# Mutating a nanobody against a bacterial SH3b domain-containing protein

The target is a bacterial SH3b domain-containing protein.

Target sequence: MNTRWFLVLLMVLIAHGAHADADGPDHWNVVGVAAGDVLNIRQEPSGTAAKIGEIPPDGTCVKNLRCVGGLTFEEFTTLSEAEQDEIKKERPRWCYIEYKGIKGWVAGRYLREGSCQQ

Starting nanobody, numbered sequentially along the chain: QVQLQESGGGLVAAGGSLRLSCAASGNISSIKFMGWYRQAPGKERELVASILSSGITTYADSVKGRFTISRDNAKNTVYLAMASLKPEDTAVYYCAAARVEYRGGRYYVDVNTIYWGQGTQVTVSS

A model of the two together, with the target as the first chain:
């Protein structure tokens, strides 16, 4: 049996296990939104896309459906903070969510892992 | 939320050894990344070593062969065994923990959900 084949198989198994645990949190909390402002829910993952709803600055129980963009694990562990900041500007995280029956895109910089329990 | 408690820092002579510990508590069921960073005065914080729940490890070149990271998944505790310590290893050492997302064939980090310890001082005297 070729040693390279064992290594490939192990990497695939690790990836599948990490994939199951790495789908992101089930829910988000809103962070970084000023009092008197809101987190816009948008039709597309872009700051210029049409607003279709909003979440208050203390919003919780924001259901996570999927995300795009953001910082990769490799970038986080190998690049400087300045380089990481540039990537976050170039490829900002956007997350498709559901909040009080509205599904849409929100800017990921305003989302932190949350829960939906008291 | 996740709380990180570091221990094991202190003053040690060059060539000596220390073992750092970091225990994670709280909502820890999906923490997949744990690691040690360090920050010396006037420098940026840098990754020293990391370990995934799978056991995969990463080391900075400057510590390779001298430091060993290990993890007890049942206790959600990560350890950094530091040997052959040098004065340039003097820094505040921070434990970090994060969830990672797998999507599109890559792992991603939610930087808003990286948890940090308070730090523990390691001082290596010559």
């Amino acid at each position: 049996m070729n040693t390279r084949w064992f290594l490939v198989l192990l990497m695939v198994l690790i990836a599948h296990g990490a994939h199951a645990d790495a789908d992101g949190p089930d829910h988000w909390n809103v962070v970084g939104v000023a009092a008197g402002d809101v987190l816009n829910i948008r039709q597309e993952p872009s700051g210029t896309a049409a607003k279709i709803g909003e979440i208050p600055p203390d919003g919780t129980c924001v259901k996570n459906l999927r995300c795009v963009g953001g910082l990769t694990f490799e970038e986080f562990t190998t690049l400087s903070e300045a380089e990481q900041d540039e990537i976050k500007k170039e490829r900002p995280r956007w997350c498709y969510i559901e909040y009080k029956g509205i599904k849409g895109w929100v800017a990921g910089r305003y989302l932190r892992e949350g829960s939906c329990q008291q | 939320q996740v709380q990180l408690q570091e221990s094991g820092g202190g003053l040690v002579a060059a060539g000596g050894s220390l073992r750092l510990s970091c225990a994670a508590s709280g909502n820890i069921s999906s923490i997949k990344f744990m690691g040690w960073y360090r920050q010396a005065p006037g420098k940026e914080r840098e990754l020293v070593a990391s370990i995934l729940s799978s056991g995969i490890t990463t080391y900075a070149d400057s510590v390779k062969g001298r430091f060993t990271i290990s993890r007890d998944n049942a206790k959600n505790t990560v350890y950094l065994a530091m040997a052959s310590l040098k004065p340039e290893d003097t820094a505040v050492y921070y434990c970090a923990a994060a969830r990672v997302e797998y999507r599109g064939g890559r792992y991603y980090v939610d930087v808003n959900t990286i948890y940090w310890g308070q730090g523990t001082q390691v001082t290596v005297s010559s």

All structures and binding effects here are computed predictions, not measurements.

## CDR3 and the target's loops

Does Ser30Asn/Val100Thr/Tyr107Lys/Tyr108His cost the binder anything? Its Ser30 has no steady contact, Val100 and Tyr107 lie against target Phe73, Tyr107 also shares a backbone hydrogen bond with Phe73, and Tyr108 meets target Gly70 and Thr72.

Result: Yes, predicted binding falls sharply, and the starting design remains the reference, the best so far. No reliable binding position emerges. Poorer packing around Phe73 is plausible, but no single mutation can be blamed.

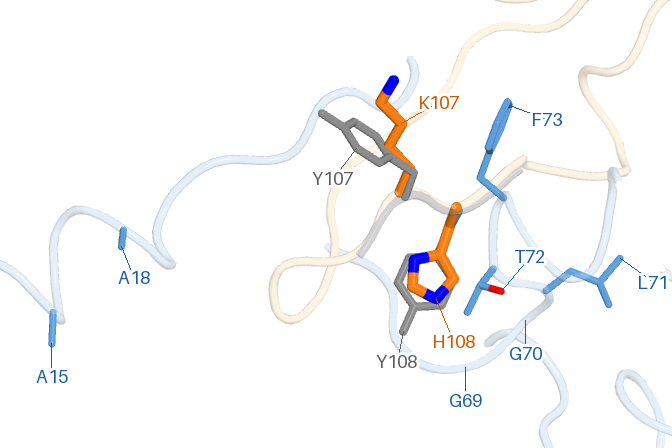
Tyr107Lys/Tyr108His near target Gly70, Thr72 and Phe73, with old side chains gray, new ones orange and target residues blue. Only one of the repeated predictions is pictured each time, with dashes for its possible hydrogen bonds; only those that persist from model to model count as bonds in the text.

Say we introduce Glu101Ile, replacing a glutamate that rests on target Gly24. Gain, loss or no real change?

Result: A large predicted loss. The mutant cannot be placed confidently; a branched hydrocarbon may suit this charged neighborhood poorly.

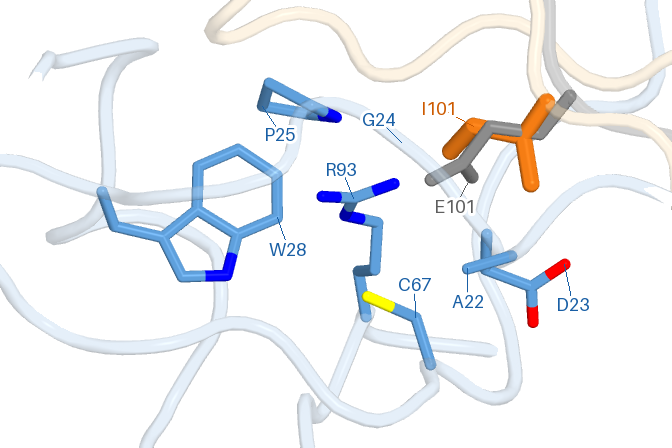
Glu101Ile near target Asp23, Gly24 and Arg93.

Is Tyr107Gln/Val109Met bad news for binding? Binder Tyr107 and Val109 pair with the target backbone at Phe73 and Leu71, respectively. Both touch Phe73, and Val109 also touches target Phe76.

Result: Yes, predicted binding suffers. The replacements keep those contacts, although binder Leu47 leaves target Thr77. The contacts do little to explain the decline.

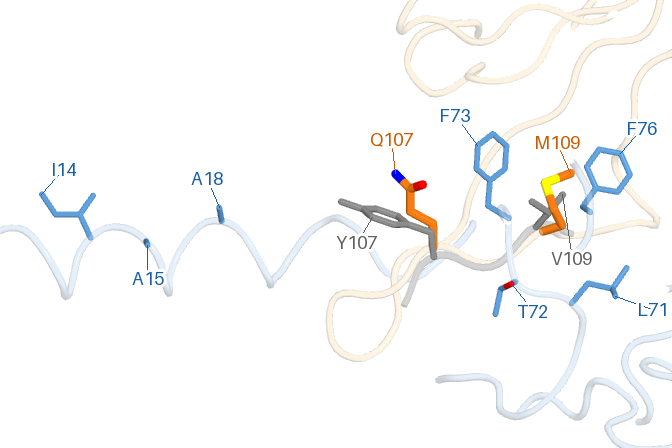
Tyr107Gln/Val109Met near target Leu71, Phe73 and Phe76.

Is Ile56Leu/Val109Tyr expected to keep, gain or lose binding? Binder Ile56 has no steady partner, while Val109 nestles against target Phe73 and Phe76.

Result: Expected to lose heavily. No dependable complex emerges. Tyrosine may be too bulky for valine's place, though its effect is not isolated.

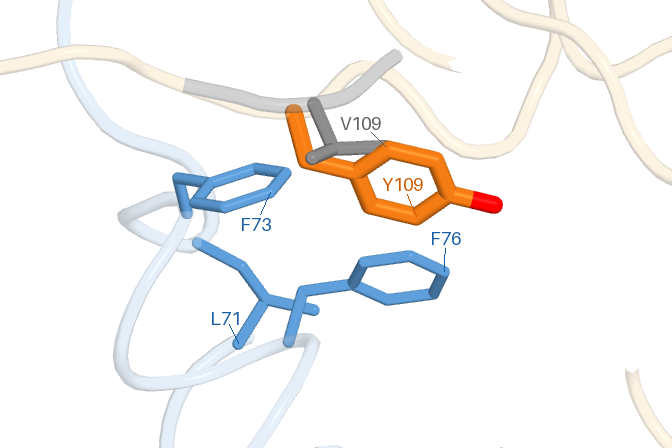
Val109Tyr near target Leu71, Phe73 and Phe76.

Does Arg103Leu leave binding intact? The binder's arginine lies along target Cys67 and Val68 and hydrogen-bonds to the backbone of Gly69.

Result: No, it greatly impairs predicted binding, and the binder's placement becomes uncertain. Leucine's shorter side chain cannot form hydrogen bonds, which probably matters beside exposed backbone.

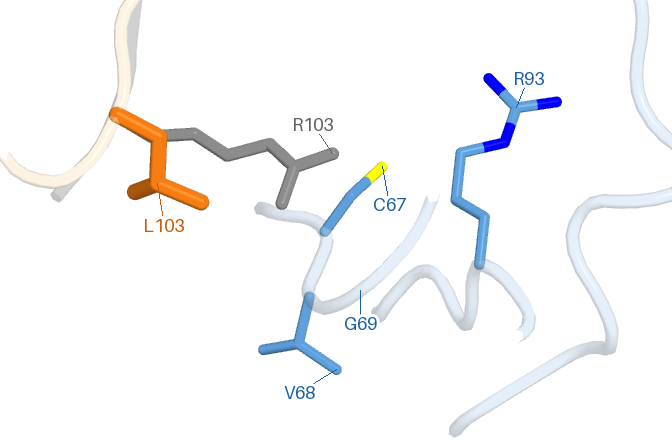
Arg103Leu laid onto the reference pose, near target Cys67, Val68 and Gly69.

Is binding gained or reduced with Ile56Lys/Asn112Arg? Binder Ile56 makes no lasting contact, whereas Asn112 hydrogen-bonds with target Arg109, Leu111 and Arg112.

Result: Predicted binding is reduced. Lys56 finds no partner. The new arginine touches target Val31 and keeps the Arg109 bond but drops the others, suggesting that a compact side chain fits better.

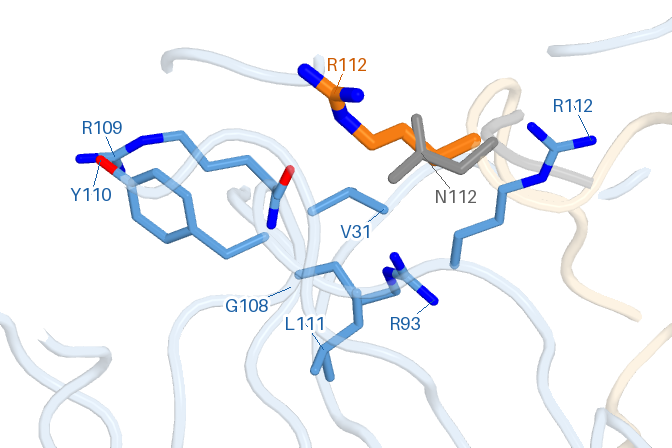
Asn112Arg near target Val31, Arg109, Leu111 and Arg112.

## CDR1, CDR3 and the target's charged residues

Does Ser30Asn alone cost any binding? This binder serine has no steady target contact.

Result: No, predicted binding rises greatly, and this mutant becomes the reference. Asn30 only grazes target Asp23, while binder Thr58 gains contact with target Phe73 and Thr77. The benefit may be indirect, since local contacts hardly explain it. The first mutant's loss therefore probably involves its CDR3 mutations.

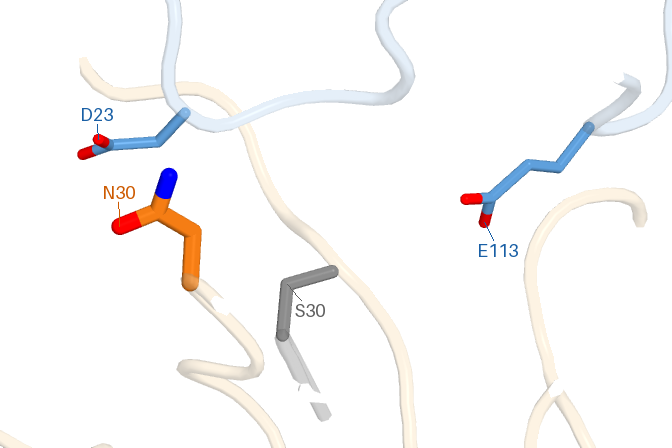
Ser30Asn near target Asp23 and Glu113.

Is Tyr102Ser/Asp110Asn bad news? Binder Tyr102 brushes target Asp21 and Asp23, and Asp110 forms a salt bridge with target Arg93.

Result: Yes, predicted binding suffers badly. The binder shifts, Ser102 makes only glancing contact, and Asn110 replaces the salt bridge with a hydrogen bond. Losing the charge pair is a likely contributor.

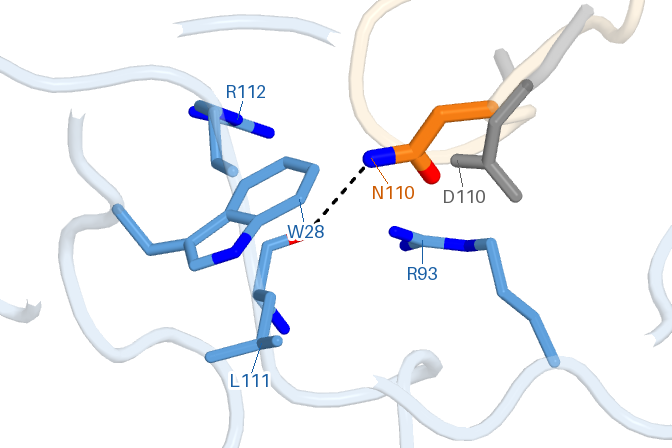
Asp110Asn near target Trp28 and Arg93.

Should Arg103Tyr keep, gain or lose binding? In this reference, binder Arg103 touches target Cys67 and Val68 and hydrogen-bonds to the backbones of Cys67 and Gly69.

Result: It is predicted to lose binding. Tyr103 reaches target Asp23 and Arg93 and keeps the Gly69 bond, but not the Cys67 bond. The binder also shifts, taking its Thr58 off target Phe73 and Thr77. Either loss could contribute.

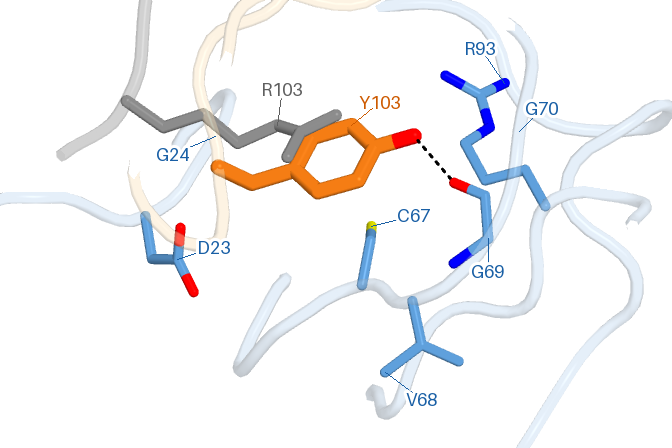
Arg103Tyr near target Cys67, Gly69 and Arg93, with the old binder laid onto the new pose.

Does Asn30Ser/Arg99Tyr/Arg103Tyr/Asp110Asn leave binding intact? Binder Asn30 skims target Asp23, Arg103 bonds to target Cys67 and Gly69, and Arg99 and Asp110 form salt bridges with target Glu113 and Arg93, respectively.

Result: No, modelled binding drops steeply. Tyr99 hydrogen-bonds to Glu113, but both original salt bridges and the Cys67 bond disappear. Ser30 and Tyr103 each fare worse in single comparisons, so Tyr99 need not be responsible.

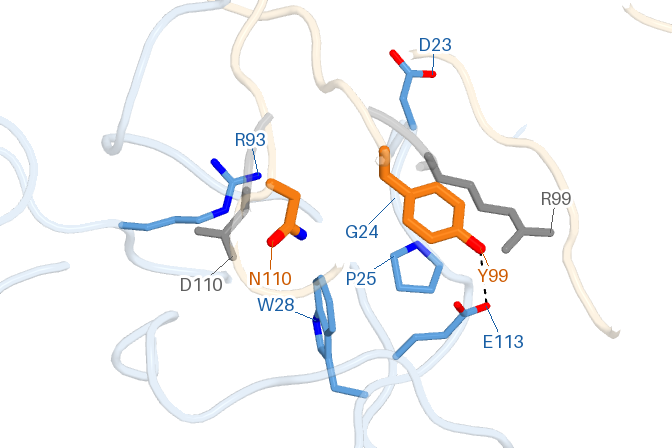
Arg99Tyr/Asp110Asn near target Gly24, Pro25, Arg93 and Glu113.

Is binding gained or reduced with Ser29Arg/Arg99Tyr? Binder Ser29 lacks a steady partner, while Arg99 covers target Gly24 and Pro25 and pairs with Glu113.

Result: Predicted binding is gained, and both mutations join the reference. Arg29 forms a salt bridge with target Asp26, Tyr99 preserves the packing and hydrogen-bonds to Glu113, and binder Asn30 now bonds to Gly24's backbone. Closer engagement of this acidic loop plausibly helps, though neither mutation is tested alone.

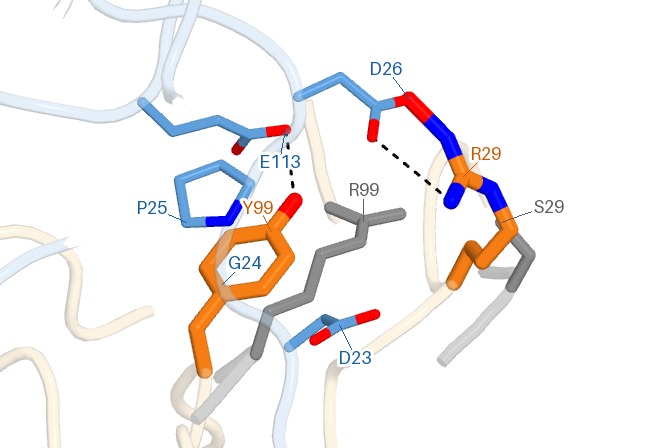
Ser29Arg/Arg99Tyr near target Gly24, Pro25, Asp26 and Glu113.

## CDR2 and both ends of CDR3

Does Thr58Ile/Arg103Tyr/Asn112Asp/Thr113Asn cost any binding? Binder Thr58 touches target Phe73 and Thr77. The others bond to target backbone: Arg103 at Cys67 and Gly69, Asn112 at Gly108, Arg109 and Leu111, and Thr113 at Glu113.

Result: No, predicted binding improves, and all four enter the reference. Ile58 spreads across the target helix, adding Glu74 and Thr78. Asp112 forms a salt bridge with target Arg93, and Asn113 bonds to the backbones of target Leu111 and Glu113. Tyr103 keeps the Gly69 bond but, being unfavorable alone earlier, may simply be carried by the others.

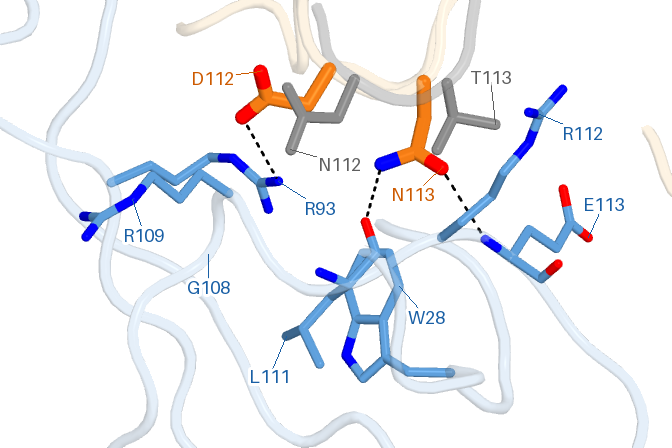
Asn112Asp/Thr113Asn near target Arg93, Leu111, Arg112 and Glu113.

Say we introduce Ile56Leu/Tyr99Asp/Tyr107Phe/Asp112Thr. Binder Ile56 now touches target Phe73, Tyr107 bonds to its backbone, Tyr99 covers target Gly24, Pro25 and Glu113, and Asp112 pairs with target Arg93. Gain, loss or no real change?

Result: A predicted loss, with a shifted pose. Phe107 keeps the backbone bond, Leu56 loses contact, and Thr112 trades the salt bridge for hydrogen bonds to target Arg112. Asp99 sits near the similarly charged Glu113, so repulsion may contribute.

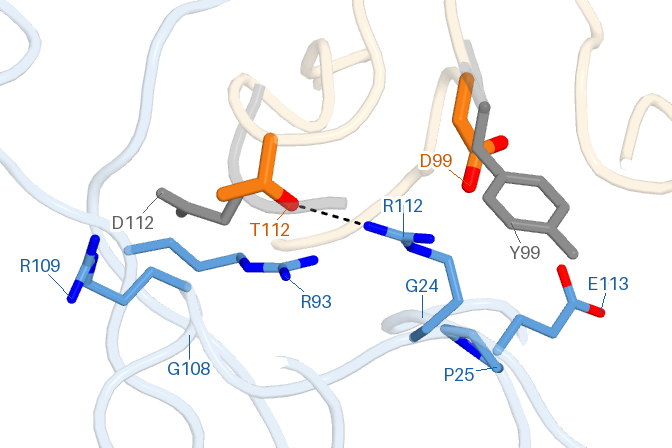
Tyr99Asp/Asp112Thr near target Arg93, Arg112 and Glu113.

## CDR3 beside target Asp23 to Pro25

Is Tyr102Trp bad news? Binder Tyr102 hydrogen-bonds to target Asp23 through its own backbone.

Result: No, predicted binding is about the same, and the reference stays. Trp102 keeps that bond, which may explain why the choice of ring matters little.

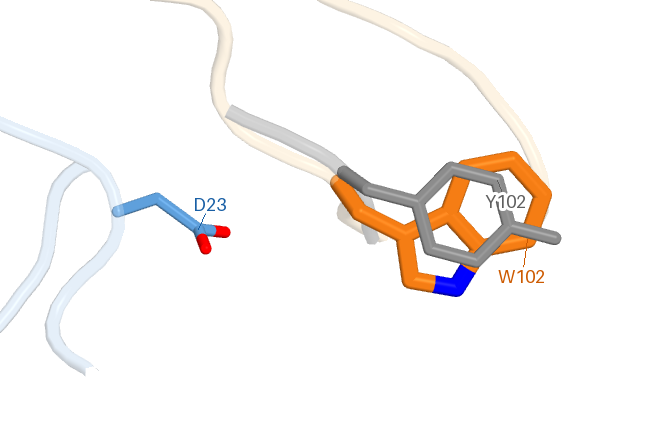
Tyr102Trp beside target Asp23.

Is Tyr99Asn expected to keep, gain or lose binding? The binder's tyrosine rests on target Gly24 and Pro25 and hydrogen-bonds to Glu113.

Result: A large loss is expected. Asn99 holds no steady contact, the pose shifts, and binder Arg29 parts from target Asp26. Asparagine is probably too short to span this patch as tyrosine and arginine do.

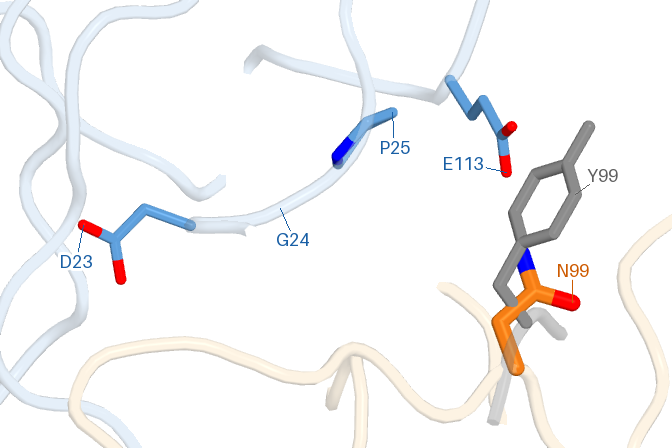
Tyr99Asn near target Gly24, Pro25 and Glu113.

## The whole interface

The best design carries Ser29Arg/Ser30Asn/Thr58Ile/Arg99Tyr/Arg103Tyr/Asn112Asp/Thr113Asn. It is predicted to bind far better than the start, with a confidently modelled interface.

Final sequence: QVQLQESGGGLVAAGGSLRLSCAASGNIRNIKFMGWYRQAPGKERELVASILSSGITIYADSVKGRFTISRDNAKNTVYLAMASLKPEDTAVYYCAAAYVEYYGGRYYVDVDNIYWGQGTQVTVSS

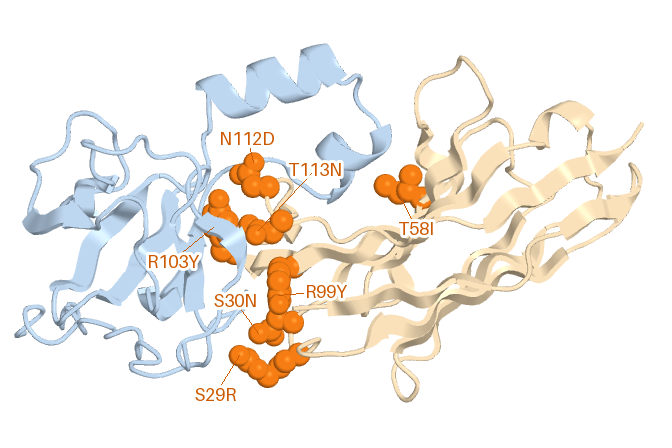
The final complex, with the target pale blue, the binder pale orange and mutated side chains as orange spheres.

What does this target want from a binder? Along its acidic loop, the predictions favor asparagine at binder position 30, a long or aromatic side chain at 99, and probably a positive charge at 29. Around target Phe73 and Phe76, they favor hydrophobic packing from binder Phe33, Ile58 and a compact Val109, with backbone pairing at 107 and 109. Target Arg93 appears to prefer aspartates at binder 110 and 112, while binder Asn113 bonds to nearby target backbone.

The predictions argue against short side chains at binder position 99, isoleucine at 101 and leucine at 103. Less certainly, because the evidence comes from combined mutations, they also disfavor bulk at 109, a neutral residue at 110 and arginine at 112.